Side-chain swaps in a minibinder against the KH-like domain of GTPase Der

A surface that mixes aromatic rings, small polar groups and flexible, positively charged side chains sets a binder a delicate chemical problem: it must cover the nonpolar parts without leaving buried polar groups short of partners. The KH-like domain of the GTPase Der from Thermoanaerobacter pseudethanolicus presents such a site, formed from strands, nearby loops and part of a helix.

Target sequence: KRITTGLLNNVLNEAMLMFPPPADKGKPLKVYYTSQVGIKPPSFVVFVNEPELMHFSYLRFIENTLRQNFGFEGVPVVISTRKRG

Starting sequence of the 73-residue helical minibinder: QSPRERHGDNFEGALDIMIDDAERLGAPDALRQLRSLMAQVRSVIANTFDLDELFALMDRAVAVWVAVEEANQ

Here is the predicted structure of the unmutated complex.
């Protein structure tokens, strides 16, 4: 199942506004963009400022948001992060 | 920061990451394509700010970037 990029990012942006990532060491995680790069299994790349700021619990929040909105129940969802430089 | 400024920064931030990767991995054709797409993204942000067009440009950028990543895996 392939999700349109606009819908994917709109859903995640709304979720992150409602539940912002925690600040760590005085620097907040910034998520620039998310793209689906695979279908079997559904695979997503999250472009961020600092992957070390992506706490596992927040990754789980993103994963749960995807499952709740797009219905990947019982299917592994792969999420990776990419940073600058 | 306005929604337009917030969205524009996000598109550019992600595209900067893809450009940095193409540069680091020595993919000159991909680098050229991604830089062209960045210019187009910036133009849309400055003029029309059409989100459908911006997402289409970002999809093209990700396709270029994925091909670089897969070739270097």
């Amino acid at each position: 199942k392939r999700i349109t990029t606009g819908l994917l990012n709109n859903v995640l942006n709304e979720a992150m506004l409602m539940f912002p990532p925690p600040a760590d060491k005085g620097k907040p995680l910034k998520v620039y963009y998310t793209s689906q790069v695979g279908i079997k299994p559904p695979s997503f790349v999250v472009f961020v400022n600092e992957p070390e700021l992506m706490h596992f619990s927040y990754l789980r929040f993103i994963e749960n948001t995807l499952r709740q909105n797009f219905g990947f129940e019982g299917v592994p969802v792969v999420i990776s992060t990419r940073k600058r430089g | 920061q306005s929604p337009r400024e917030r969205h524009g920064d996000n598109f550019e931030g992600a595209l900067d990451i893809m450009i940095d990767d193409a540069e680091r991995l020595g993919a000159p054709d991909a680098l050229r394509q991604l830089r062209s797409l960045m210019a187009q993204v910036r133009s849309v942000i400055a003029n029309t700010f059409d989100l459908d067009e911006l997402f289409a440009l970002m999809d093209r950028a990700v396709a270029v970037w994925v091909a670089v990543e897969e070739a270097n895996q």

All structures and changes in binding described here are computed predictions, with no measurement to confirm them. Each design makes a single swap in the running best, initially the starting sequence, and is compared with it.

1. Lysine in place of Met18, on the binder's first helix, is predicted to be severely damaging. Methionine rests against target Phe47, whereas the lysine variant has no reliably modelled bound position. Putting a charge where a nonpolar side chain covers a ring probably costs too much in lost hydration. Met18 stays.

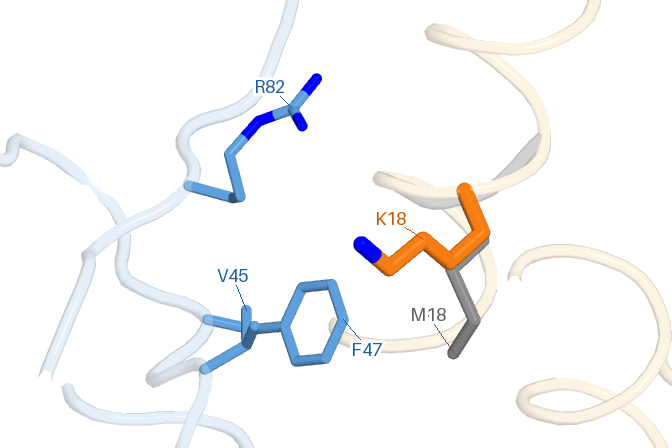
Lysine (orange) in place of binder Met18 (gray), overlaid on the earlier design's pose, with target Val45, Phe47 and Arg82 in blue. In every panel, a dashed line is a polar contact in that particular model; the text counts only contacts that most of the models share.

2. With aspartate in place of Val62, on the binder's third helix, predicted binding is weaker. Valine sits against target Ser35, and after the swap the binder's placement is uncertain. Although serine is polar, this spot may be too sheltered for a carboxylate, and valine is retained.

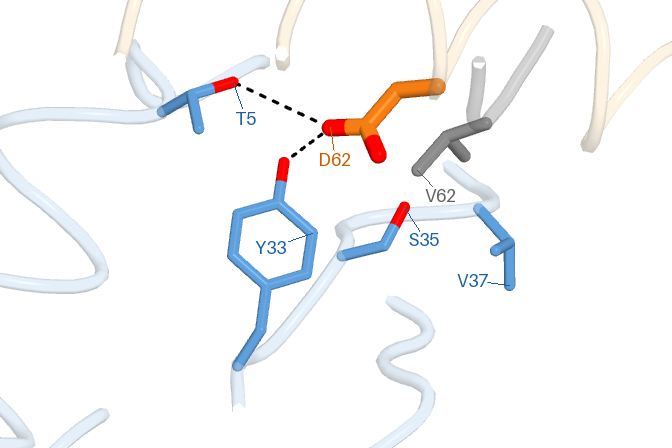
Aspartate in place of binder Val62, with target Thr5, Tyr33, Ser35 and Val37.

3. Phenylalanine in place of Ile17, in the binder's first helix, is predicted to diminish binding sharply. Isoleucine fits among target Tyr32, Phe47, Lys83 and Arg84; the variant yields no convincing complex and is dropped. Both residues are hydrophobic, so the likely difficulty is fitting a larger, rigid ring among these neighbours.

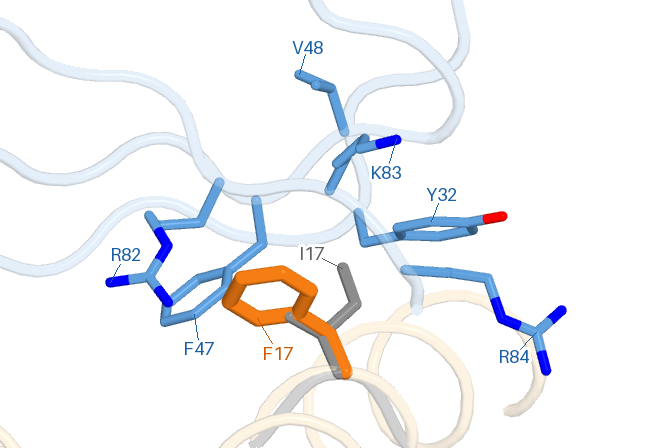
Phenylalanine in place of binder Ile17, overlaid on the earlier pose, with target Tyr32, Phe47, Lys83 and Arg84.

4. Arginine in place of the binder's Asn10, also in the first helix, is predicted to be tolerated. Arginine keeps the contact with target Tyr32 but loses asparagine's hydrogen bond to target Lys30, which now forms a salt bridge with binder Asp9. One polar interaction may compensate for the other. The running best is unchanged.

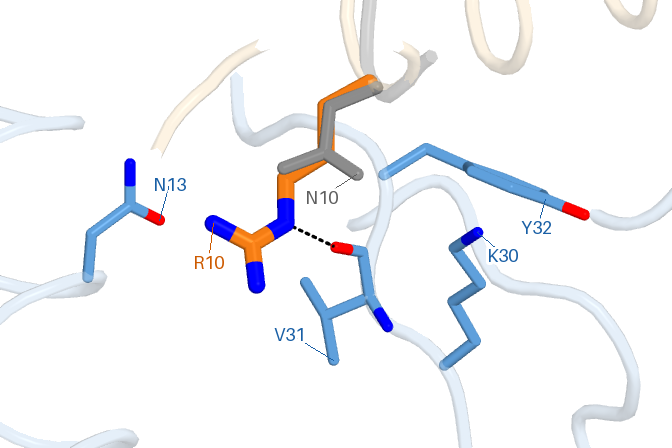
Arginine in place of binder Asn10, with target Asn13, Lys30, Val31 and Tyr32.

5. Predicted binding is much weaker with glutamine in place of Trp65, on the binder's third helix. Tryptophan spreads across target Val45, Phe47 and Arg82, while the glutamine variant cannot be placed with confidence. A small polar amide is presumably a poor substitute for that broad aromatic face, and the swap is discarded.

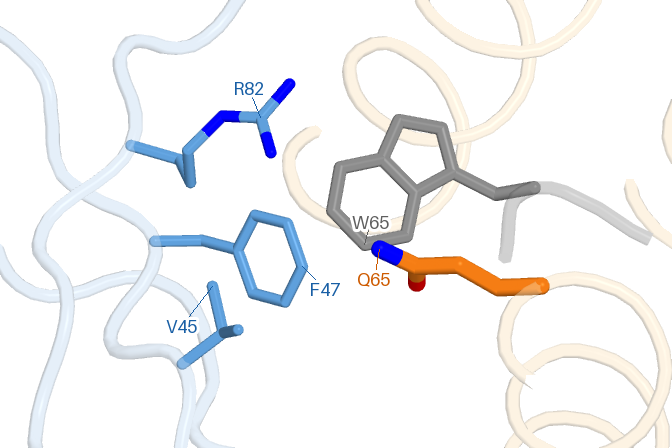
Glutamine in place of binder Trp65, with target Val45, Phe47 and Arg82.

6. Glutamine in place of Asp20, on the binder's first helix, leaves predicted binding about the same. Aspartate only grazes target Arg84 and Gly85, whereas glutamine hydrogen-bonds to the Gly85 backbone. At the edge of a site, such a bond may be worth little more than one to water. Asp20 stays.

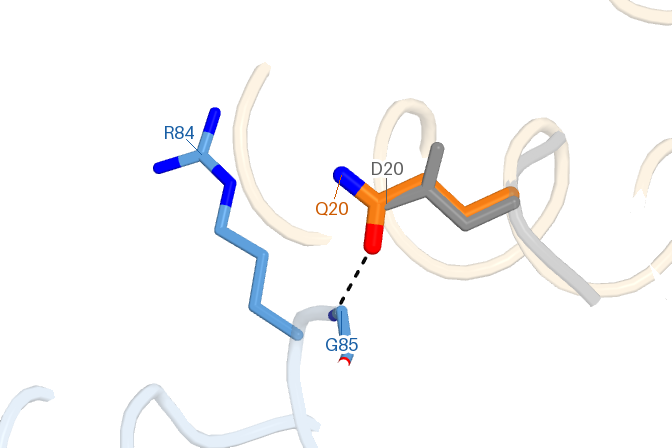
Glutamine in place of binder Asp20, with target Arg84 and Gly85.

7. Histidine in place of Phe55, on the binder's third helix, is predicted to boost binding. Phenylalanine touches target Thr5, Gly6, Asn9 and Tyr33; histidine keeps Gly6 and Tyr33 and adds a hydrogen bond to the latter. Elsewhere, binder Ile17 gains contact with target Arg82, and binder Asp59 loses its packing against target Thr5. A smaller ring capable of hydrogen bonding seems to suit this fairly polar patch. This design becomes the running best.

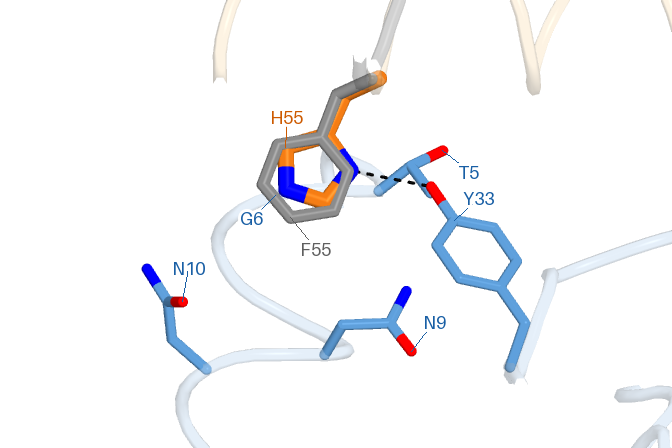
Histidine in place of binder Phe55, with target Thr5, Gly6, Asn9 and Tyr33.

8. Tryptophan in place of Ala14, in the binder's first helix, is predicted to be highly damaging. Alanine's methyl group nestles against target Tyr33 and Phe47, and no dependable complex emerges with tryptophan. There is probably no room for its double ring, so alanine remains.

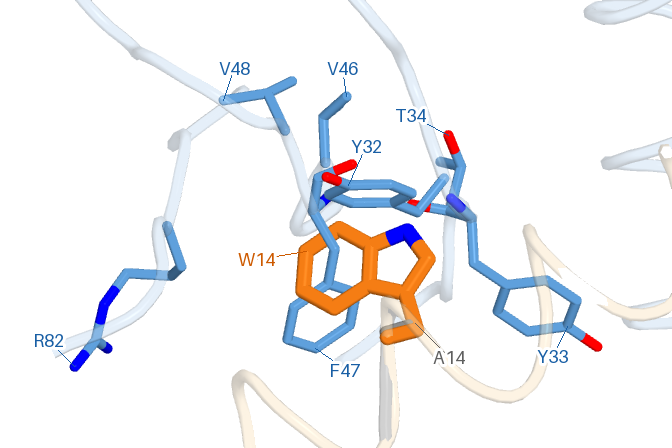
Tryptophan in place of binder Ala14, overlaid on the earlier pose, with target Tyr32, Tyr33, Phe47 and Arg82.

9. Leucine in place of the same Ala14 also makes predicted binding far weaker and is rejected. Alanine's fit against target Tyr33 and Phe47 again gives way to an uncertain arrangement. That even a medium-sized hydrophobic residue fares so poorly suggests the helix lies very close to the target here.

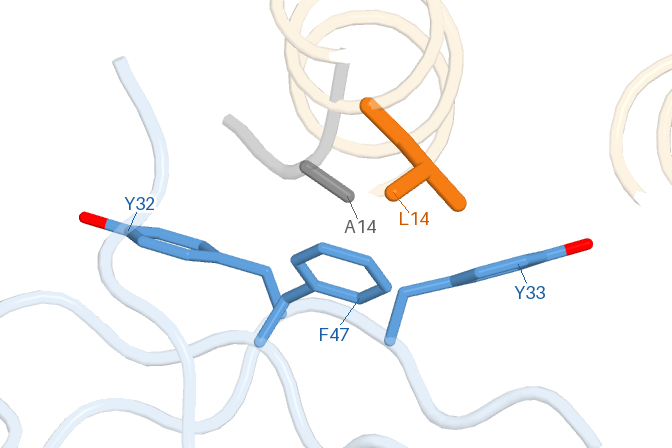
Leucine in place of binder Ala14, with target Tyr32, Tyr33 and Phe47.

10. Alanine in place of Leu54, on the binder's third helix, is predicted to be advantageous. Neither residue makes lasting contact with the target, and the salt bridge from binder Glu69 to target Arg82 disappears, so the contacts do not explain the gain. Ala54 joins His55 in the running best.

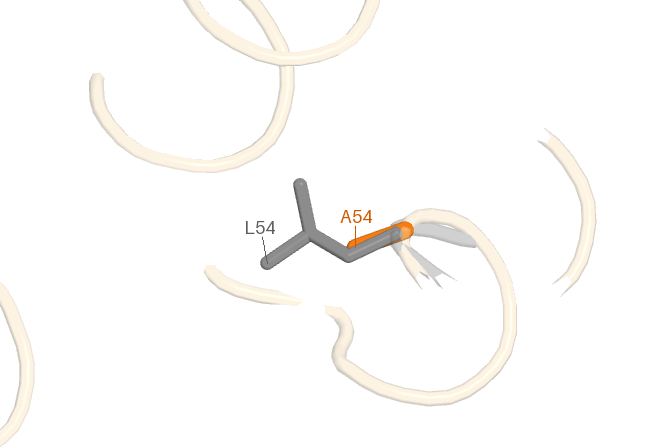
Alanine in place of binder Leu54, with no target residue near enough to draw.

11. With phenylalanine in place of the binder's Trp65, predicted binding is stronger. The smaller ring gives up target Val45 but still lies against target Phe47 and Arg82, and binder Glu69 regains its salt bridge to Arg82. Read alongside design 5, this suggests that an aromatic face matters here and that a compact one fits more comfortably. Phe65 is carried forward.

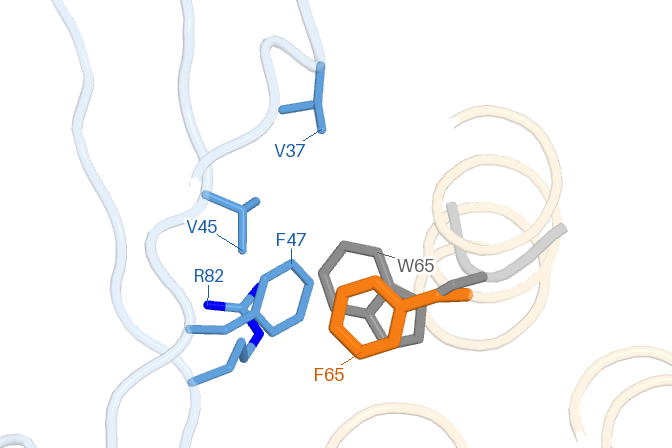
Phenylalanine in place of binder Trp65, with target Val37, Val45, Phe47 and Arg82.

12. Aspartate in place of Glu12, in the binder's first helix, is predicted to boost binding. The swap shortens the side chain while keeping its charge, and neither version consistently touches the target. Binder Asp20 now settles against target Arg84, which may reflect an indirect adjustment, though the cause is unclear. The running best takes on Asp12.

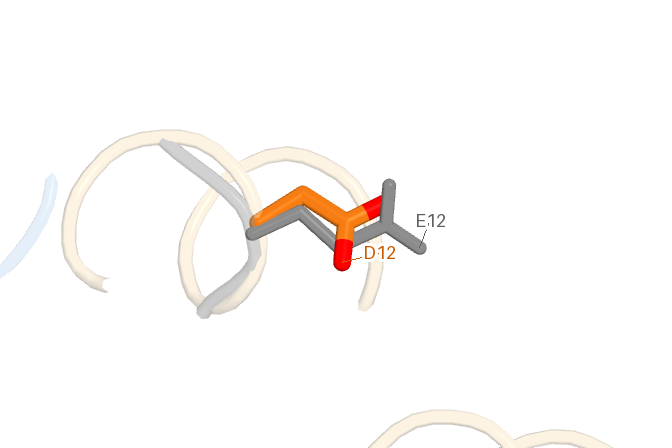
Aspartate in place of binder Glu12, with no target residue within drawing range.

13. Tryptophan in place of binder Ala14, now in the updated running best, is again predicted to diminish binding greatly. Alanine still meets target Tyr33 and Phe47, and the variant still lacks a well-defined bound position. The intervening swaps have apparently opened no extra room, and Ala14 is kept.

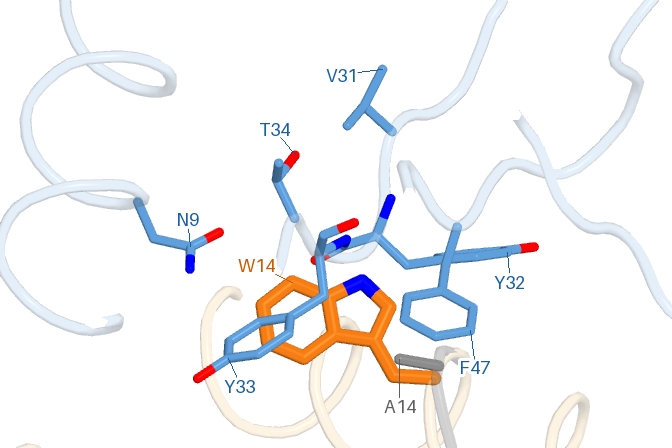
Tryptophan in place of binder Ala14, overlaid on the earlier pose, with target Asn9, Tyr32, Tyr33 and Phe47.

14. Tryptophan in place of Phe11, on the binder's first helix, is predicted to be damaging. Either ring contacts target Tyr33, but with tryptophan present, binder Ala14 loses its own contact with that tyrosine. The bulkier ring may prop the surfaces apart. Phe11 stays.

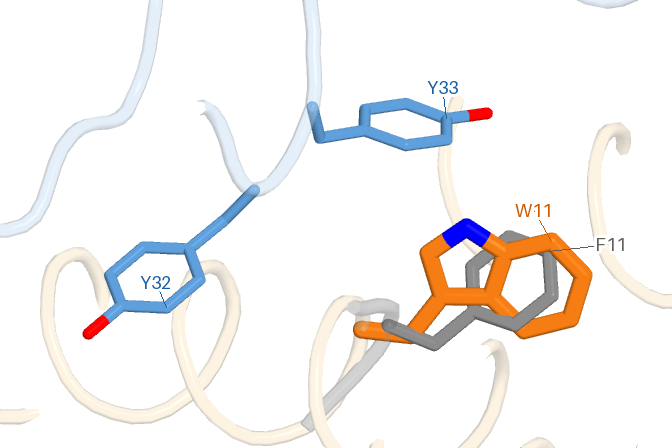
Tryptophan in place of binder Phe11, with target Tyr32 and Tyr33.

15. Glutamate in place of Arg35, on the binder's second helix, is predicted to be neutral. Neither side chain engages the target steadily, and the reversed charge is probably too far from the site's lysines and arginines to matter. The swap is not adopted.

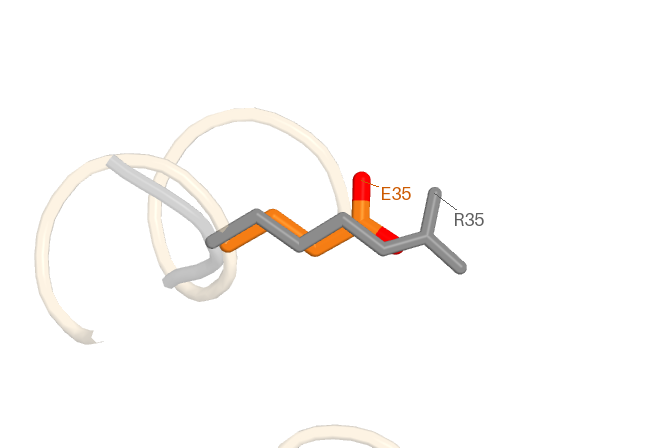
Glutamate in place of binder Arg35, with no target residue close enough to show.

16. Predicted binding is weaker with asparagine in place of Glu69, on the binder's third helix. Glutamate pairs with target Arg82, whereas the shorter, uncharged asparagine finds no regular partner. Losing the charge is the likely cause, although design 10 improves without a formed bridge, so the attraction may count even at longer range. Glu69 is retained.

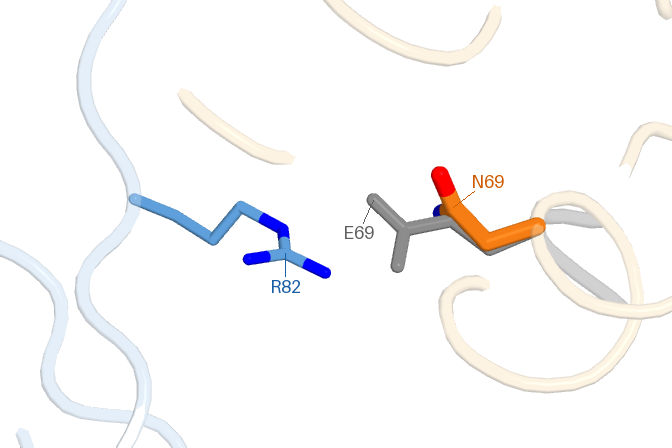
Asparagine in place of binder Glu69, with target Arg82.

17. Alanine in place of the binder's Asp20 is predicted to be tolerated, with no clear gain. By now aspartate both touches target Arg84 and forms a salt bridge with it. Alanine keeps only the packing, and binder Asp16 ceases to rest against that arginine. As in design 6, polar contacts at this edge seem to add little. The running best stands.

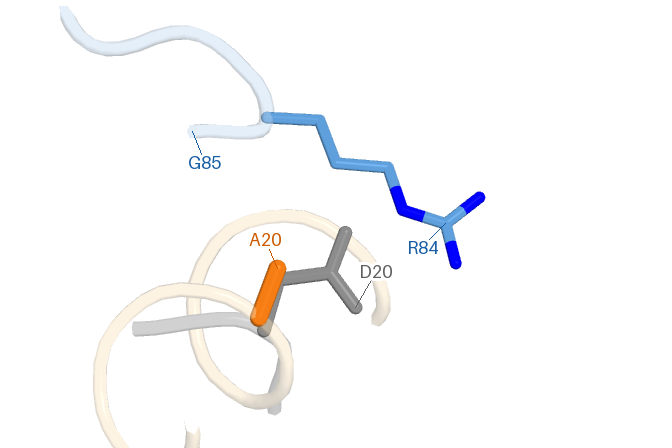
Alanine in place of binder Asp20, with target Arg84 and Gly85.

18. Phenylalanine in place of the binder's Asn10 is predicted to be strongly damaging. The ring maintains contact with target Tyr32 but cannot reproduce the hydrogen bond to target Lys30. Arginine loses that bond too in design 4, but here no new salt bridge appears. Leaving the lysine without a polar partner may explain the difference, and Asn10 stays.

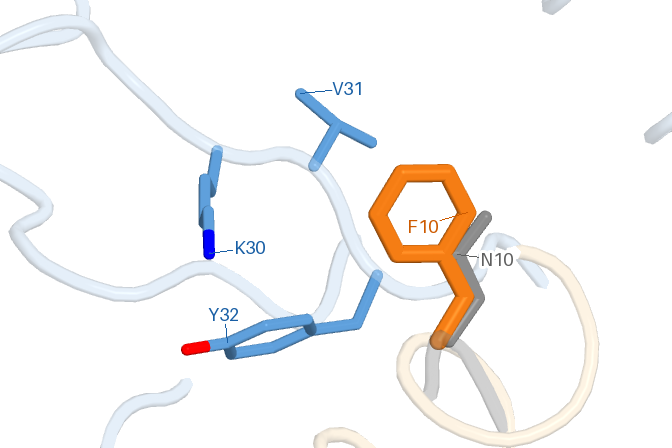
Phenylalanine in place of binder Asn10, with target Lys30, Val31 and Tyr32.

The best of the series is design 12, which combines Asp12, Ala54, His55 and Phe65. Its predicted binding is much stronger than that of the starting design, and its interface is modelled with confidence.

Final sequence: QSPRERHGDNFDGALDIMIDDAERLGAPDALRQLRSLMAQVRSVIANTFDLDEAHALMDRAVAVFVAVEEANQ

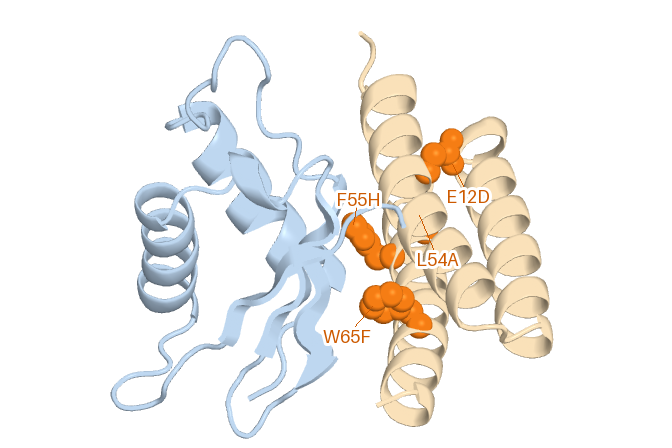
The whole final complex, with the target pale blue, the binder pale orange and the side chains that differ from the start as orange spheres.

Against this target, the predictions favor a binder whose first and third helices fit closely over target Tyr32, Tyr33 and Phe47. On the first helix, that means a very small residue at Ala14, surrounded by the nonpolar Phe11, Ile17 and Met18. On the third, it means a nonpolar Val62, a compact aromatic ring at position 65, and a histidine at 55 that can hydrogen-bond to target Tyr33.

Around this core, the predictions favor a polar residue at binder position 10, near target Lys30, and an acidic one at 69, facing target Arg82. Binder positions 20 and 35 accept the swaps tried, while Asp12 and Ala54 are preferred for reasons the contacts leave open. The changes to avoid in the binder are extra bulk at 11, 14 or 17, charge at 18 or 62, a hydrophobic ring at 10, and a neutral amide in place of the ring at 65 or the acid at 69.